The starting design was an 88-residue minibinder that lay against the large subunit of exodeoxyribonuclease 7 from Tetrasphaera japonica, holding it mainly through two strands.

Target: MLADPTAYLRSQRESIAALRRSGHRSAATLAARERTRVEHLAAQLRLLSPQSTLDRGYAIVSQVDGTVVRDPAELEVDEVLRVLVAQGDFGVRTLGMPDDGSAVSPV

Starting design: SPLSEEELVELAEEILAEARRLARELPEVPPGAQPYLVGVDAEDQTIFFIMPYPVFRAAQERYPGLEVSLMVEDENGFPPAFARFRAN

Backbone model:
């Protein structure tokens, strides 16, 4: 029964590999759970205090479909946005970029 | 060395306070046309605002990292600007 020491070593290596795979799956699962917990907590904090954020002088800018906008660089010209502030909301319409050296003076 | 999100918020509120002071002082800015903070992005080291364009022009003197992203107008035809500040 000890005629094949290579088979024994192969069996031991397979057992070690299985343990390593199990450990790697466990670590990835724990990391994913922790990321999910953090994301849920962050979302809950935003839901619990939206008025407090607006009271600090923040605005929430959104497209007509409700998509929140932070950087408007990808928006179309003549697009309507909603700007929510502490006092309520108002609409704005996109004009485009100002020209260098040209006055954008629509006053 | 990149700023943390908390440090970016602190800087954003400093810039916002100055922009709001300018909005009160500049005669071409109507009452109620205030600057607002839209958000921060720690990954891009960027702060986003919406403010009246005359305020942006004046604030840019003190904060050269301010850039216009897009011009907008409200119902009254006063053109606020989306601005960003690069902290890097």
């Amino acid at each position: 029964m000890l005629a094949d020491p290579t088979a024994y070593l192969r069996s031991q290596r397979e057992s070690i590999a299985a343990l390593r795979r199990s450990g790697h799956r466990s670590a990835a699962t724990l990391a994913a759970r922790e990321r999910t917990r953090v994301e849920h907590l962050a979302a809950q904090l935003r839901l619990l205090s939206p008025q407090s954020t607006l009271d600090r002088g923040y605005a929430i800018v959104s497209q007509v479909d409700g998509t929140v906008v932070r950087d408007p660089a990808e928006l179309e010209v003549d697009e309507v946005l909603r700007v929510l502030v502490a006092q309520g909301d108002f609409g704005v319409r996109t004009l485009g970029m100002p020209d260098d050296g040209s006055a954008v003076s629509p006053v | 060395s990149p700023l943390s999100e908390e440090e970016l918020v602190e800087l954003a509120e400093e810039i916002l306070a100055e922009a709001r002071r300018l909005a009160r002082e500049l005669p071409e800015v109507p009452p109620g046309a205030q600057p607002y903070l839209v958000g921060v992005d720690a990954e891009d080291q960027t702060i986003f605002f919406i403010m009246p364009y005359p305020v942006f022009r004046a604030a840019q003197e003190r904060y050269p990292g301010l850039e216009v992203s897009l011009m907008v107008e409200d119902e009254n035809g006063f053109p606020p600007a989306f601005a960003r500040f690069r902290a890097n």

The binder's first strand paired through Leu37 with the backbone of target Gly57 and Ala59, while its third paired through Met71 and Glu73 with target Arg93, Leu95 and Gly96. Binder Phe82 rested on target Val61, Pro72 and Leu81, and binder Glu13, Asp41 and Arg84 formed salt bridges with target Arg56, Arg70 and Asp71, respectively. All structures and effects on binding were computed by a predictive model, not measured. Each variant changed one binder residue and was compared with the reference, the best design up to that point.

The first variant had isoleucine in place of Val40, a first-strand residue that only grazed target Arg70. It was predicted to bind worse. Ile40 made a backbone hydrogen bond to Arg70, so the contacts did not explain the loss.

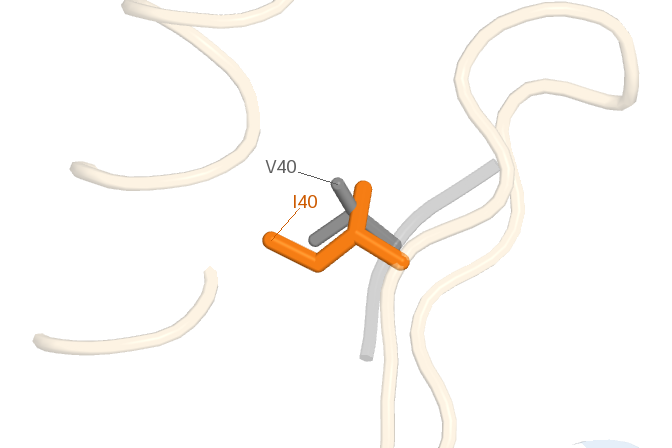
Isoleucine in place of Val40, with the old side chain gray and the new one orange; target residues, blue in these close-ups, are too distant to appear here. Here and below, any dashes link polar atoms that lie close in one sampled model; the text follows the consensus of the predictions, so the two can differ.

Next came glutamine in place of Leu16, which leaned from the first helix onto target Gly57. The ranking hardly moved. Gln16 hydrogen-bonded to the backbone of that glycine, apparently a fair exchange for the nonpolar contact.

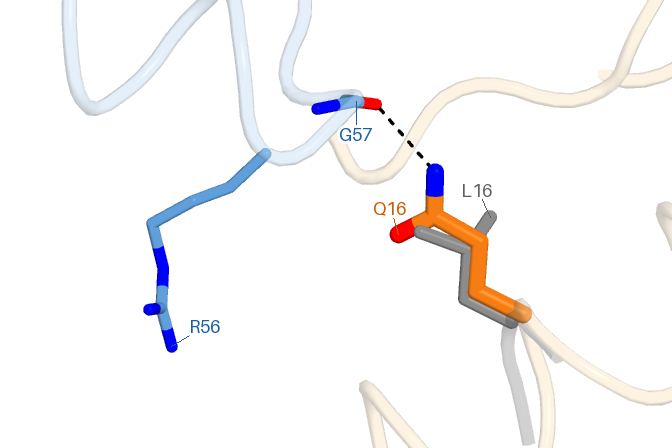
Glutamine in place of Leu16, beside target Arg56 and Gly57.

In the second helix, histidine was tried in place of Tyr53, which just brushed target Pro98. The prediction came out about level. His53 found no lasting contact and binder Asp41 lost its salt bridge to target Arg70, suggesting that neither interaction counted for much here.

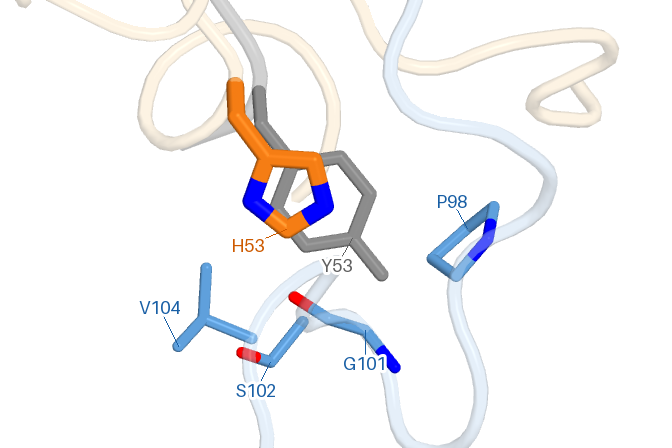
Histidine in place of Tyr53, near target Pro98, Gly101, Ser102 and Val104.

Threonine in place of Val72 altered a third-strand residue that sat against target Val92 and Thr94. This variant ranked far worse, and the model could not place it reliably on the target. Threonine has nearly the shape of valine, so the likely trouble was a hydroxyl group in a spot suited to hydrocarbon.

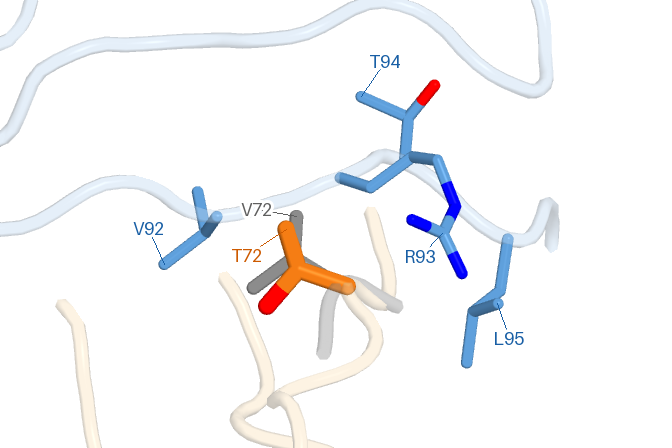
Threonine in place of Val72, overlaid on the reference pose, with target Val92, Arg93, Thr94 and Leu95.

On the same strand, methionine went in place of Leu70, which touched target Pro72, Leu75, Thr94 and Gly96. The variant was predicted to bind far better and became the reference. Met70 traded the Leu75 contact for Ala73 and kept the others, while binder Ser69 gained a hydrogen bond to target Asp71. The flexible, unbranched side chain probably let the strand settle more comfortably on this surface.

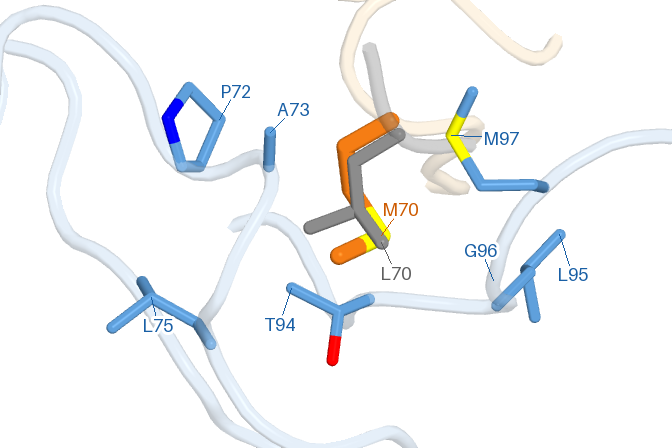
Methionine in place of Leu70, among target Pro72, Ala73, Leu75, Thr94 and Gly96.

Isoleucine in place of Val40 was then tested on the Met70 background, where the valine already made a backbone hydrogen bond to target Arg70. The ranking stayed about the same, and valine was kept. Ile40 made the same bond, as one might expect of a contact that uses only the main chain.

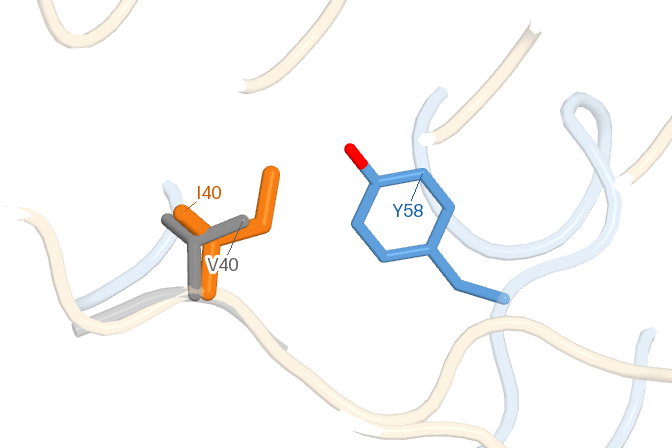
Isoleucine in place of Val40, near target Tyr58.

Glutamine in place of Arg84 changed the fourth-strand residue that formed a salt bridge with target Asp71. It came out far behind in the prediction, with no dependable binding arrangement. Shorter and uncharged, glutamine presumably could not replace arginine as a partner for the carboxylate.

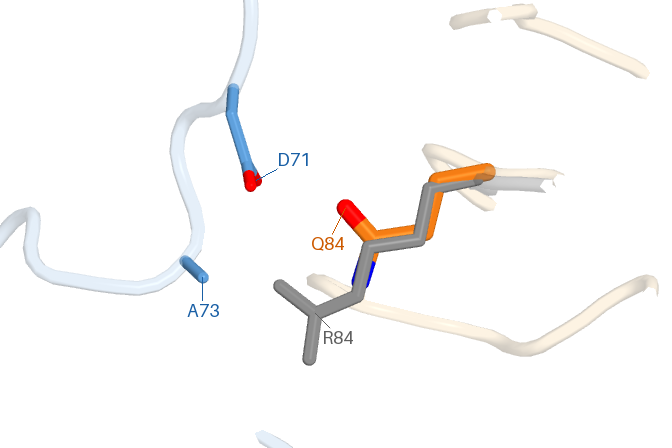
Glutamine in place of Arg84, overlaid on the reference pose, with target Asp71 and Ala73.

Another variant carried serine in place of Val68, a third-strand residue lying on target Pro98. It ranked far worse. Ser68 merely skimmed target Met97, and binder Ser69 lost its hydrogen bond to target Asp71. Binder Phe48, Met70 and Met71 picked up contacts with target Pro72, Leu75 and Leu95, respectively, but these seemingly could not make up for a nonpolar side chain against the proline ring.

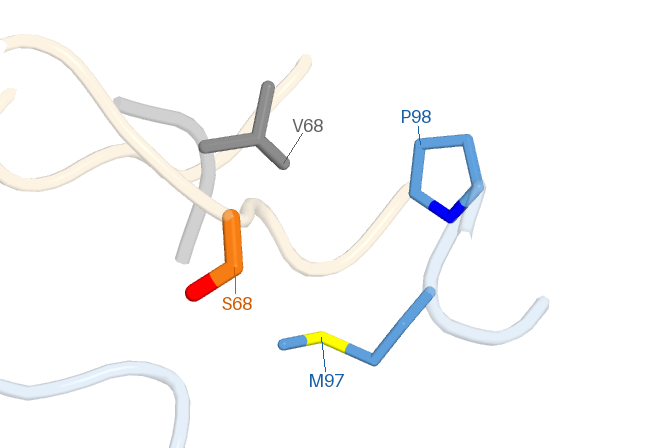
Serine in place of Val68, beside target Met97 and Pro98.

Arginine in place of Glu13 reversed the charge of the first-helix residue paired with target Arg56. Predicted binding was essentially unchanged. Arg13 lay along Arg56 and hydrogen-bonded to its backbone, which may have offset the missing salt bridge.

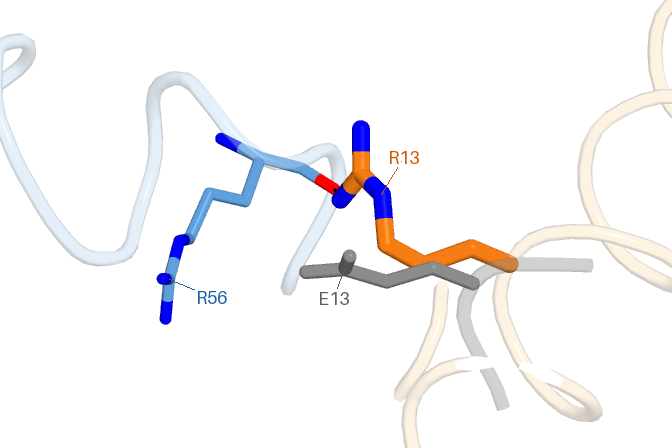
Arginine in place of Glu13, next to target Arg56.

Tyrosine in place of Val68 put an aromatic ring where valine had met target Pro98. The variant was predicted to bind far worse, and its position on the target was uncertain. Taken with the serine result, this suggested a site that needs a nonpolar group but has little room to spare.

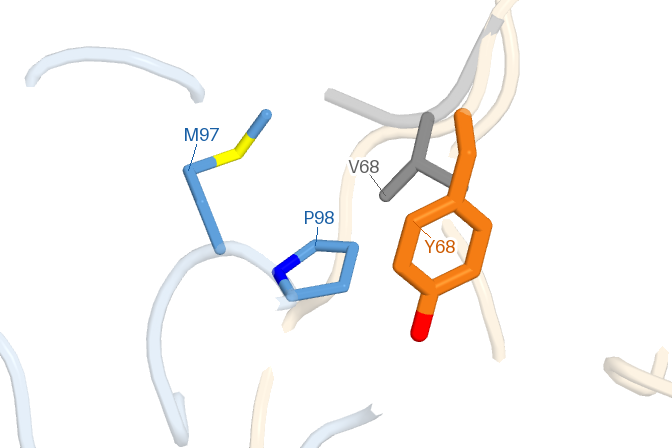
Tyrosine in place of Val68, overlaid on the reference pose, with target Met97 and Pro98.

Back on the first helix, arginine was put in place of Leu16, the residue against target Gly57. It ranked worse. Arg16 still touched the glycine, but target Asp71 lost both its hydrogen bond from binder Ser69 and its salt bridge with binder Arg84, while Ser69 gained contact with target Pro72. Since neutral glutamine had been tolerated, a long, positive side chain near target Arg56 may have nudged the binder out of position.

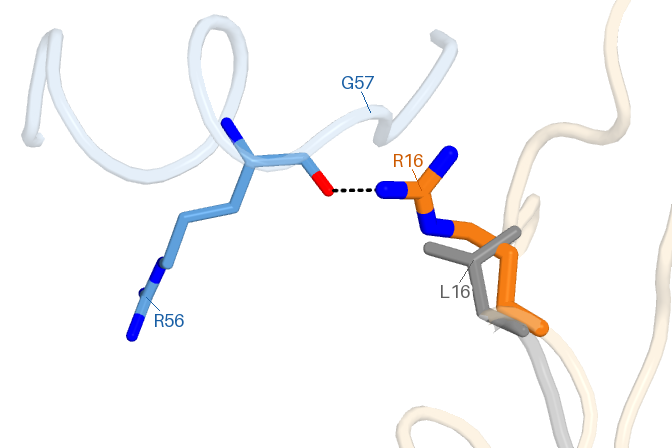
Arginine in place of Leu16, beside target Arg56 and Gly57.

Glutamine in place of Leu37 changed the residue that paired with the backbone of target Gly57 and Ala59 and rested on Tyr58. This one fell far behind in the prediction, and no credible complex emerged. Glutamine offers the same backbone groups, so the pairing probably relied on leucine's nonpolar side chain, whether against the tyrosine or within the binder's own fold.

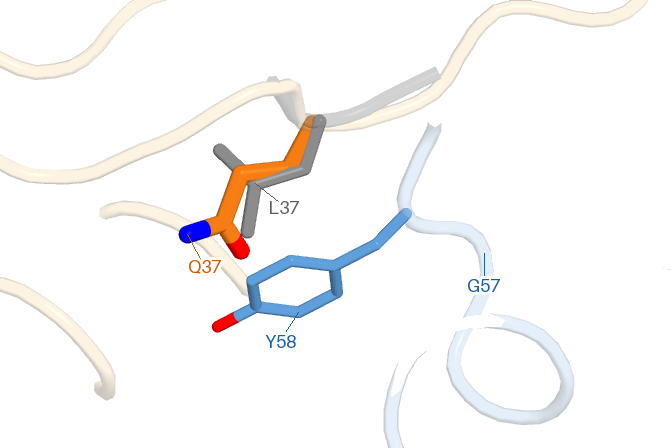
Glutamine in place of Leu37, overlaid on the reference pose, with target Gly57 and Tyr58.

Then came methionine in place of Glu73, which in the reference held target Arg93 by both backbone pairing and a salt bridge, and also touched Leu95. The variant ranked far worse and could not be docked with confidence. Methionine has similar reach but no charge, pointing to the salt bridge as the likely loss.

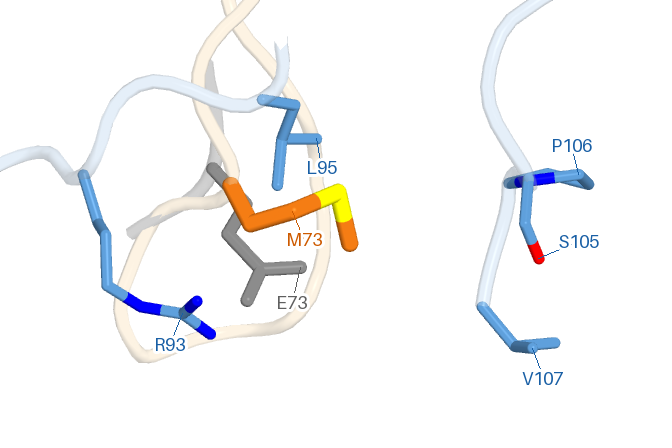
Methionine in place of Glu73, overlaid on the reference pose, with target Arg93 and Leu95.

Threonine in place of Met70 changed the side chain spanning target Pro72, Ala73, Thr94 and Gly96. Predicted binding was far worse, with no well-defined placement. Threonine is shorter and more polar than either methionine or leucine, and probably left this surface uncovered.

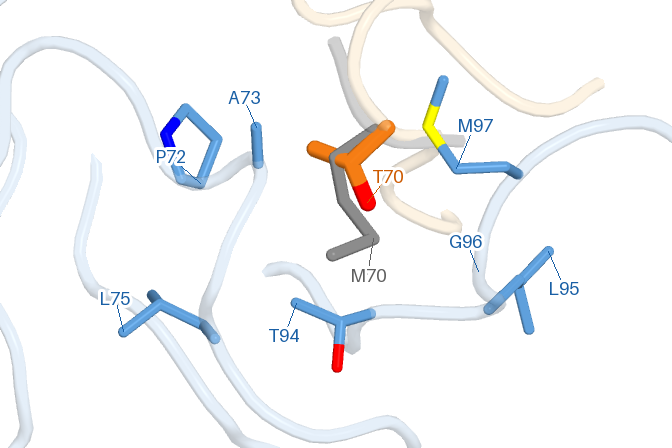
Threonine in place of Met70, overlaid on the reference pose, with target Pro72, Ala73, Thr94 and Gly96.

In the first helix, glutamate went in place of Val9, which made only glancing contact with target Tyr58. It came out ahead in the prediction and joined Met70 in the reference. Glu9 was just as marginal to the interface, so the contacts left the gain unexplained.

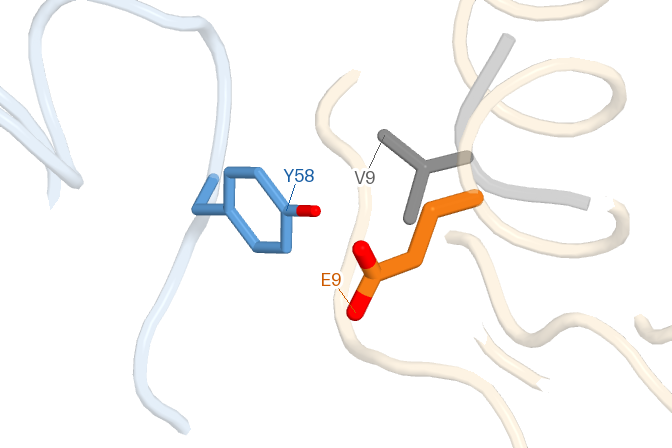
Glutamate in place of Val9, near target Tyr58.

Tryptophan in place of Pro80 enlarged a fourth-strand residue that had no consistent contact with the target. The variant ranked better, and the change was carried forward. Trp80 reached target Phe90, and binder Glu75 gained a hydrogen bond to the backbone of target Gly91. The large indole ring likely helped by extending the interface onto an unused aromatic surface.

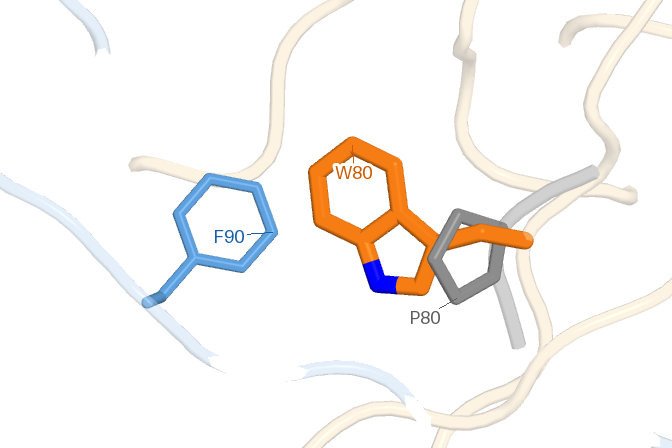
Tryptophan in place of Pro80, with target Phe90.

Aspartate in place of Glu73 shortened the side chain that lay on target Arg93 and Leu95 and formed a salt bridge with the arginine. It was predicted to bind far worse, and the model settled on no trustworthy arrangement. Methionine had offered length without charge and aspartate charge without length, so the site appeared to need both.

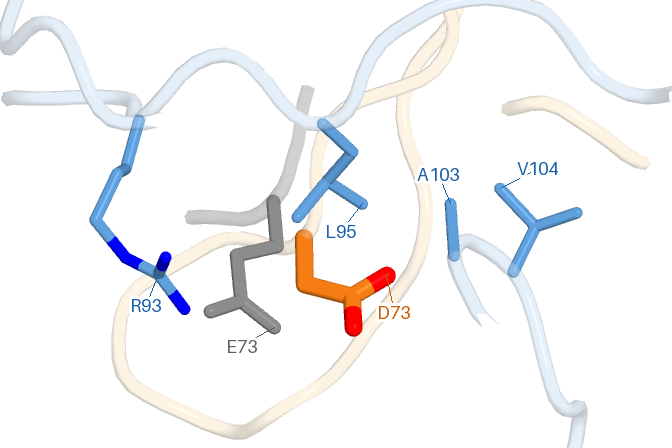
Aspartate in place of Glu73, overlaid on the reference pose, with target Arg93 and Leu95.

One residue along, glycine was tried in place of Asp74, which lightly touched target Gly91 and Val92. It ranked about even with the reference, which stayed as it was. Gly74 kept those faint contacts, while binder Glu73 stopped packing against target Arg93 and binder Glu75 lost its bond to target Gly91. That bond was therefore probably not the main benefit of Trp80.

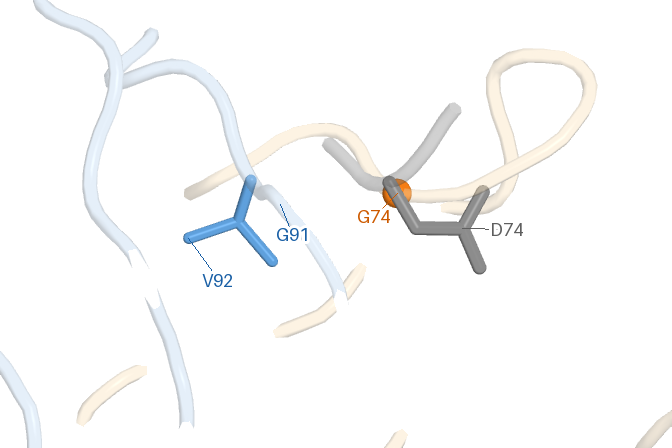
Glycine in place of Asp74, beside target Gly91 and Val92.

Histidine in place of Val72 changed the residue now resting on target Val92, Arg93 and Thr94. The variant came out far behind in the prediction. His72 still met Val92 and Thr94, but binder Asp41, Val68 and Ser69 lost their contacts with target Arg70, Met97 and Asp71, respectively. As with threonine, polarity seemed unwelcome here, and the bulkier ring may also have displaced the strand.

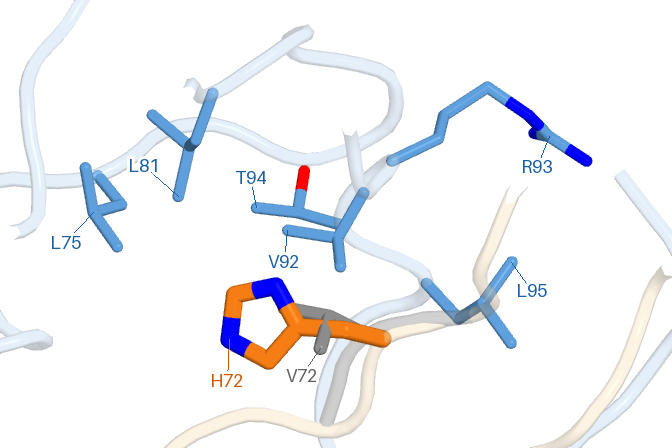
Histidine in place of Val72, among target Leu75, Leu81, Val92, Arg93 and Thr94.

The best design overall carried glutamate in place of Val9, methionine in place of Leu70 and tryptophan in place of Pro80. It was predicted to bind far better than the starting design, with a confidently modelled interface.

Final design: SPLSEEELEELAEEILAEARRLARELPEVPPGAQPYLVGVDAEDQTIFFIMPYPVFRAAQERYPGLEVSMMVEDENGFPWAFARFRAN

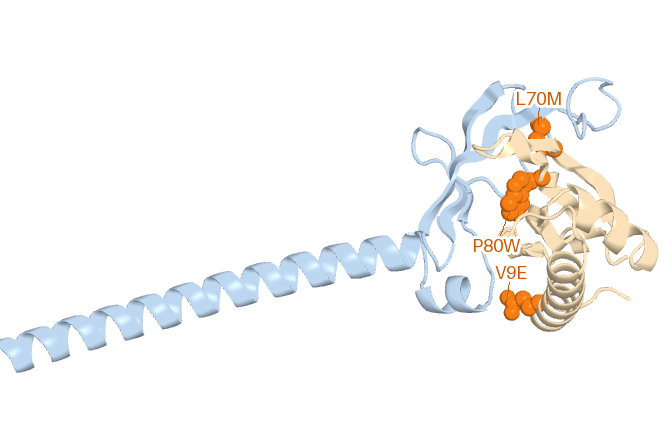
The final complex, with the target pale blue, the binder pale orange and the side chains that differ from the start as orange spheres.

For this target, the predictions favored backbone pairing at Gly57 and Ala59 and along Arg93 to Gly96, supported by closely fitted side chains. On the binder, that meant leucine at 37 against target Tyr58, compact nonpolar valines at 68 and 72 against target Pro98 and Val92, and flexible methionine at 70 across target Pro72, Thr94 and Gly96. They also favored glutamate at binder position 73 for target Arg93, arginine at 84 for target Asp71, and a large aromatic ring at 80 for target Phe90. Glutamate at 9 helped for no evident reason, while positions 13, 53 and 74 tolerated the changes tried. The predictions argued against polar residues at 37, 68, 70 and 72, bulky rings at 68 and 72, arginine at 16, a shorter or neutral side chain at 73, and loss of the charge at 84.